Student: The target is a DUF6894 domain-containing protein from Bradyrhizobium.

Target sequence: MALYYFDTRDNDYFVPDDIGVEIATFDQVKLAASQAMADFAKDVLPGSVVRILSIEVRDSSGPVLRVVLRFEIEHQLAH

Starting minibinder: QREKVERLVSLFRELFAAEEEGEIQRLKAEILELAGSINPRYAEELDRVFRRWGNSALAHIKGAKLLRKLAQ

Structure prediction before any mutation:
């Protein structure tokens, strides 16, 4: 078990995780961060045109994982 | 106030780790009661987070953001 902090970034808006969670393995950290990104996207992307989301995981030694989603709606010119 | 915030930190960590539904519901109730004693509005926001996201990683992330507001 180690303590991991899940900071988020939404464009230029950064929110640190001051609490952290105990997770047993790095594979479980990757799964948790991936699932959090899927939920984060579902929560904030509807109505967005351009958005960059990240989940930035750190432990006591510093950054260990970054999950990034770059979202853009591109309007195609129609005939 | 500081003691309540420290207890909330501990409870959030327990909630994320909880797998048994009875324990999950007990921890949610305890968190909401304690948060409500500090600021009822943020407790209401947190209740909506739990209803939508359970004890998921996103629920933890959103809970941590609200805790930061409670500690100010």
């Amino acid at each position: 078990m180690a303590l991991y902090y899940f900071d988020t970034r939404d464009n230029d808006y950064f929110v640190p995780d001051d609490i952290g969670v105990e997770i047993a393995t790095f594979d479980q950290v990757k799964l948790a961060a991936s699932q959090a990104m899927a939920d984060f996207a579902k929560d904030v992307l509807p109505g967005s045109v351009v958005r960059i989301l990240s989940i930035e995981v750190r432990d006591s030694s510093g950054p260990v994982l970054r999950v990034v989603l770059r979202f853009e709606i591109e309007h195609q010119l129609a005939h | 106030q500081r003691e309540k915030v420290e207890r909330l930190v501990s409870l959030f960590r327990e909630l994320f780790a909880a797998e048994e539904e009875g324990e999950i519901q007990r921890l949610k109730a305890e968190i909401l009661e304690l948060a409500g004693s500090i600021n009822p509005r943020y407790a209401e926001e947190l209740d909506r987070v739990f209803r939508r996201w359970g004890n998921s990683a996103l629920a933890h992330i959103k809970g941590a953001k609200l805790l930061r507001k409670l500690a100010q």

All structures and binding effects here are predictions, not measurements.

How does the starting binder fare with R13K and F16I in helix 1, plus R52E in helix 3?

Tutor: It ranks far worse, so the start stays. Originally, binder R13 rests against target L3 and I19 and hydrogen-bonds to the I19 backbone. F16 lies against target V21 and I23, while R52 only grazes target K42 and D43. The mutant has no reliably predicted pose, and no single mutation can be blamed.

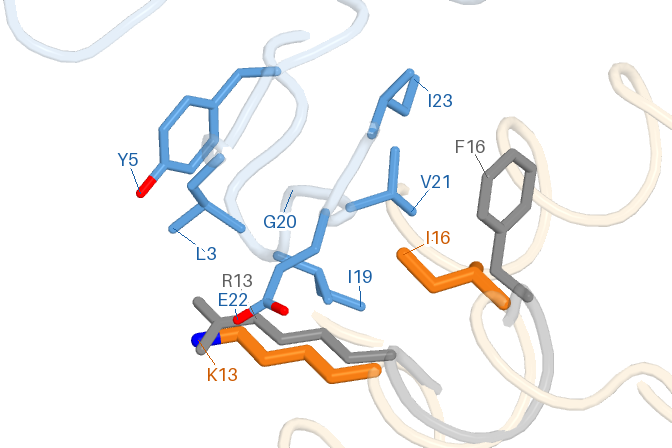
R13K and F16I laid onto the earlier design's pose near target L3, I19, V21 and I23, with old side chains gray, new ones orange and target residues blue. Throughout, dashed lines are the polar contacts of just the one model drawn; a bond that most other predictions lack is treated as absent in the text.

Student: What about A17N in helix 1?

Tutor: This design ranks better and becomes the best so far. A17 has no consistent contact, whereas the longer, polar asparagine hydrogen-bonds to the backbone of target E22. That bond probably explains the gain, and A17N carries forward.

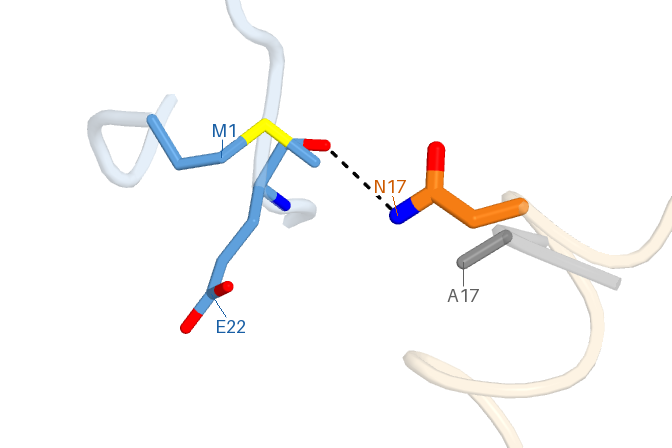
A17N beside target M1 and E22.

Student: Suppose we add F12M and R13V in helix 1, with R52W in helix 3?

Tutor: The result ranks far worse than the best design so far. Binder F12 and R13 normally both touch target I19, and R52 is peripheral. Valine may be too short to replace arginine, and its side chain cannot hydrogen-bond, but without a dependable pose the cause stays open.

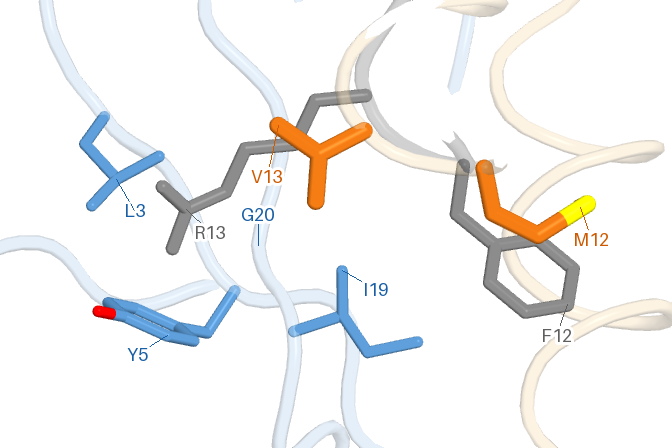
R13V and F12M near target L3, Y5, I19 and G20.

Student: And F16L in helix 1, with H60Y and R68W in helix 4?

Tutor: These also rank far worse, and the binder cannot be placed with confidence. Beforehand, binder H60 hydrogen-bonds to target D17 and nestles against I19, G20 and V21. Binder R68 touches target P16 and forms a salt bridge with D18. Tyrosine might crowd that loop, tryptophan removes a charge, and leucine removes the ring at 16. Any of these could contribute.

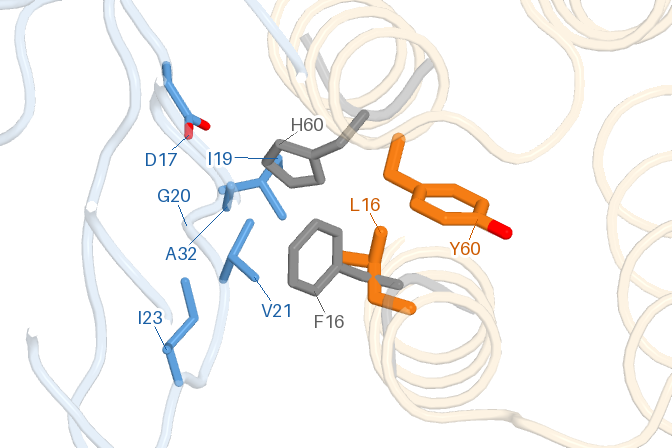
H60Y and F16L near target D17, I19, V21 and I23.

Student: How do R13L in helix 1 and K62R and R68K in helix 4 do?

Tutor: Together they rank far worse, with no trustworthy pose. Binder K62 and R68 pair with target D43 and D18, respectively, and their replacements stay positive. Leucine cannot make R13's hydrogen bond to the target backbone, so it is a suspect, though this design does not isolate it.

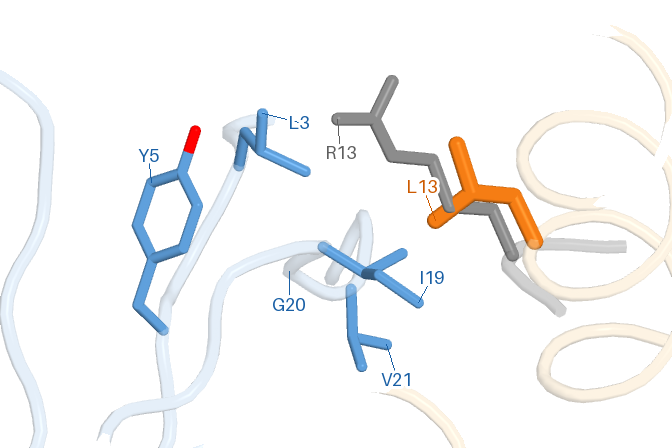
R13L near target L3, Y5 and I19.

Student: What does F16V do alone?

Tutor: By itself it makes the design rank far worse, leaving the pose uncertain. The phenylalanine ring spans the hydrophobic side chains of target V21 and I23. Valine is hydrophobic too, but probably too short to cover them.

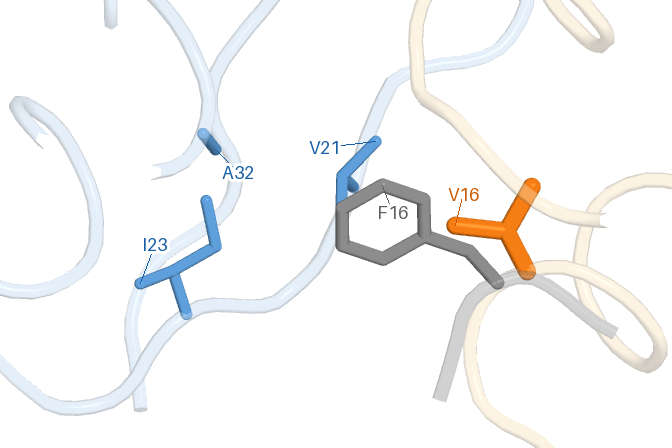
F16V near target V21, I23 and A32.

Student: And R13N alone?

Tutor: That too ranks far worse. Asparagine only skims target L3, G20, V21 and E22, losing arginine's packing and its hydrogen bond to the I19 backbone. Binder A64 also loses contact with target D17. Position 13 seems to need both a long stem for packing and a tip that donates hydrogen bonds.

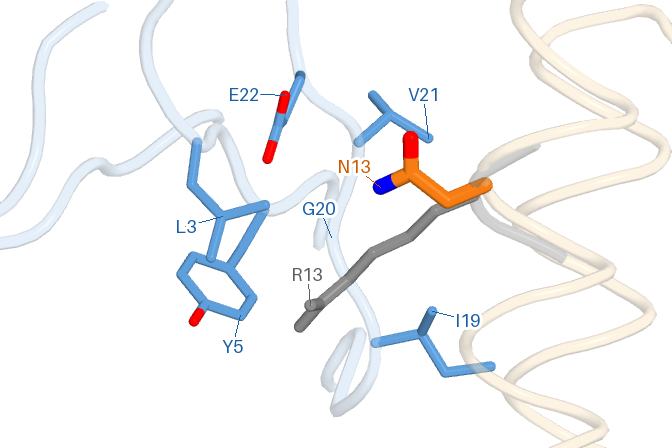
R13N near target L3, I19, G20, V21 and E22.

Student: In helix 3, what happens with W53Y?

Tutor: It ranks worse, so A17N remains the only mutation kept. Tryptophan lies against target D39 and D43, and tyrosine trades that for a hydrogen bond to D43. Elsewhere, binder A57 meets target A32, while binder K65 leaves target Y13. Here the new contacts apparently do not make up for those lost.

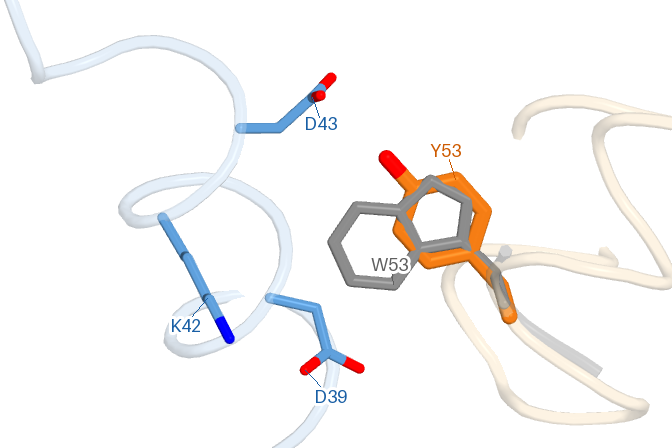
W53Y beside target D39, K42 and D43.

Student: In helix 4, what happens with L58Y?

Tutor: It ranks better, joining A17N in the best design so far. Leucine touches D39 and F40 on the target's helix. Tyrosine keeps those, extends to A36 and D43, and hydrogen-bonds to D43. A broad ring with a hydroxyl plausibly suits this partly hydrophobic, partly acidic surface. Binder A57 also gains contact with target A32, although A64 parts from target D17 and K65 loses a hydrogen bond to target Y13.

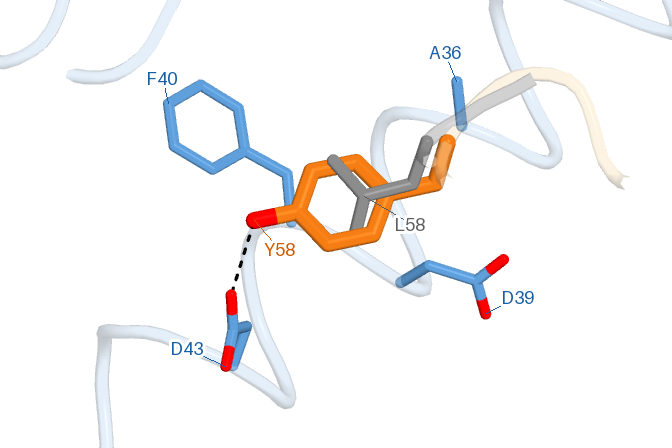
L58Y beside target A36, D39, F40 and D43.

Student: What comes of F16G, R52L and L67G, in helices 1, 3 and 4?

Tutor: The combination ranks far worse and yields no reliable pose. The glycines remove side chains that cover target V21 and I23 from position 16, and target I19 from 67, and they may loosen the binder's helices. Leucine also cannot keep the salt bridge that binder R52 now makes with target D43.

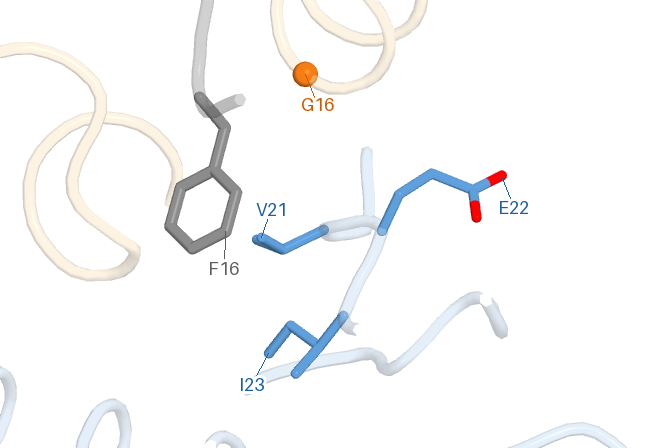
F16G near target V21, E22 and I23.

Student: How about F16Y, W53Y and A57L, across the same helices?

Tutor: They rank about level with the best design so far and are not kept. Y16 still covers target V21 and I23. Y53 retains target D39 but gives up K42 and D43, and binder R52 loses its salt bridge. Meanwhile, L57 reaches beyond target A32 to F6 and A36, so gains and losses may cancel.

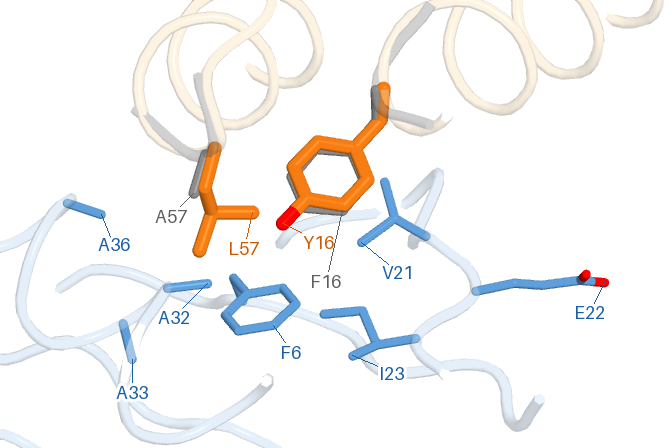
F16Y and A57L near target F6, V21, I23, A32 and A36.

Student: And A57L with Y58M and I61S, all in helix 4?

Tutor: This design ranks far worse. L57 again reaches target F6, A32 and A36, but methionine keeps only target D39 and F40, without the bond to D43. Binder I61 sits against the target's strand residues F6 and T8, whereas serine hardly reaches T8. Binder R52 loses its salt bridge and H60 its packing against target D17, though K65 regains a hydrogen bond to target Y13. The losses at 58 and 61 are likely causes, but cannot be separated.

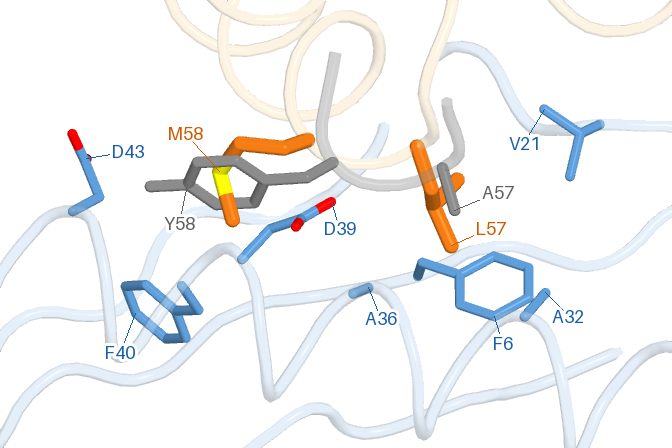
Y58M and A57L near target F6, A36, D39, F40 and D43.

Student: What does N17K do in helix 1?

Tutor: The ranking is essentially unchanged, and N17 stays. Lysine swaps the hydrogen bond to target E22's backbone for packing and a salt bridge with that residue. Either way of engaging E22 seems to serve.

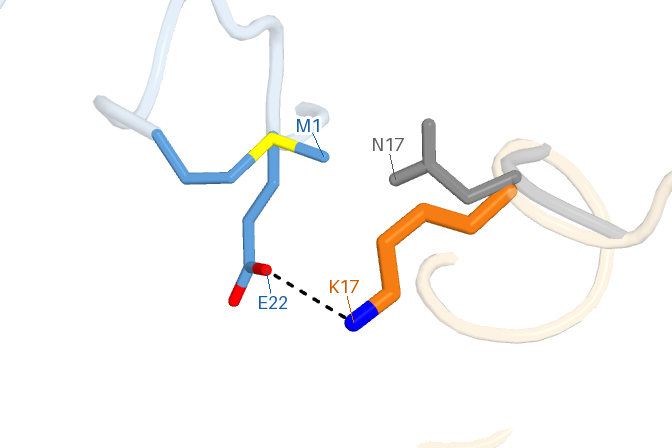
N17K beside target M1 and E22.

Student: What about F16Y on its own?

Tutor: It ranks about the same, so F16 remains. Both rings cover target V21 and I23, and the hydroxyl brings no evident benefit. Taken with F16V, this suggests that a large aromatic side chain is what matters.

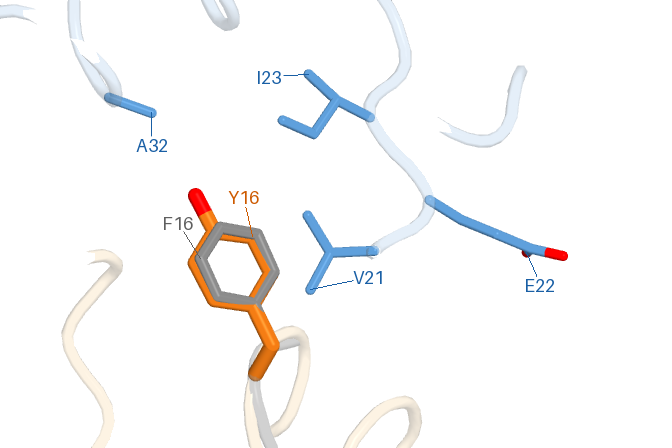
F16Y near target V21, E22, I23 and A32.

Student: How does R68T in helix 4 fare?

Tutor: It ranks neither clearly better nor worse, and R68 is retained. Threonine hydrogen-bonds to target D18, replacing the salt bridge and the contact with P16. Binder F12 and R13 stop packing against target I19, while R13 gains a bond to target G20's backbone. A positive charge at 68 thus appears dispensable.

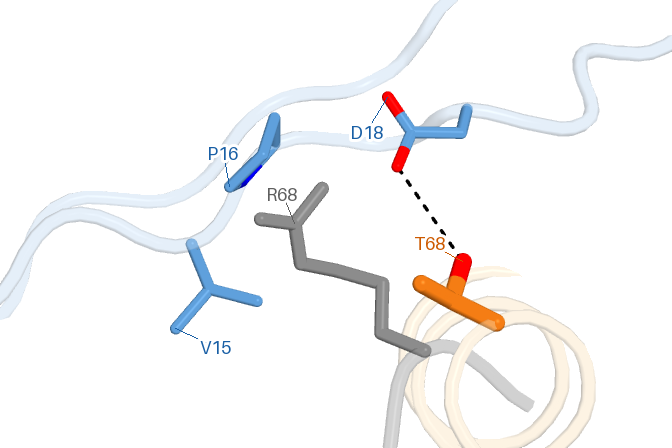
R68T near target V15, P16 and D18.

Student: And F12H in helix 1, L34I in helix 2 and L70Y in helix 4?

Tutor: This design ranks better, and all three mutations carry forward. Histidine touches target I19 as phenylalanine does, and positions 34 and 70 make no lasting target contact before or after. Binder A64 regains target D17, but the contacts do not clearly explain the gain or single out a mutation.

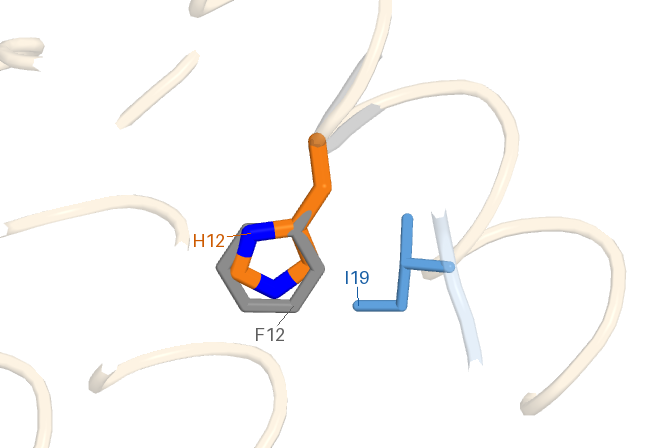
F12H beside target I19.

Student: Which design is best overall?

Tutor: The one with F12H, A17N, L34I, L58Y and L70Y. It ranks far better than the start, and its interface is confidently predicted.

Its sequence is: QREKVERLVSLHRELFNAEEEGEIQRLKAEILEIAGSINPRYAEELDRVFRRWGNSAYAHIKGAKLLRKYAQ

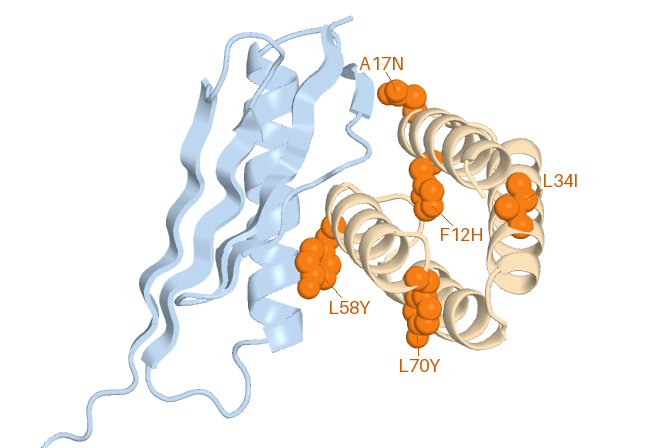
The whole final complex, with the target pale blue, the binder pale orange and side chains that differ from the start as orange spheres.

Student: What does this target want from a binder?

Tutor: The predictions favor arginine at binder position 13, reaching target L3 and the I19 backbone, and phenylalanine or tyrosine at 16, over target V21 and I23. They also favor asparagine or lysine at 17 for target E22, and tyrosine at 58 against the target's helix, with tryptophan the safer choice at 53.

In the best model, binder V9, H12, H60, A64 and L67 surround target I19, H60 bonds to target D17, and hydrophobic I61 covers target F6 and T8. Binder R52 and K62 offer positive charge to target D43. None of these positions is varied alone, so their individual importance is less certain. Facing target D18, position 68 accepts arginine or threonine.

The clearest things to avoid are short side chains at 13 and 16. More tentatively, the predictions disfavor giving up the ring at 58 together with the hydrophobic bulk at 61.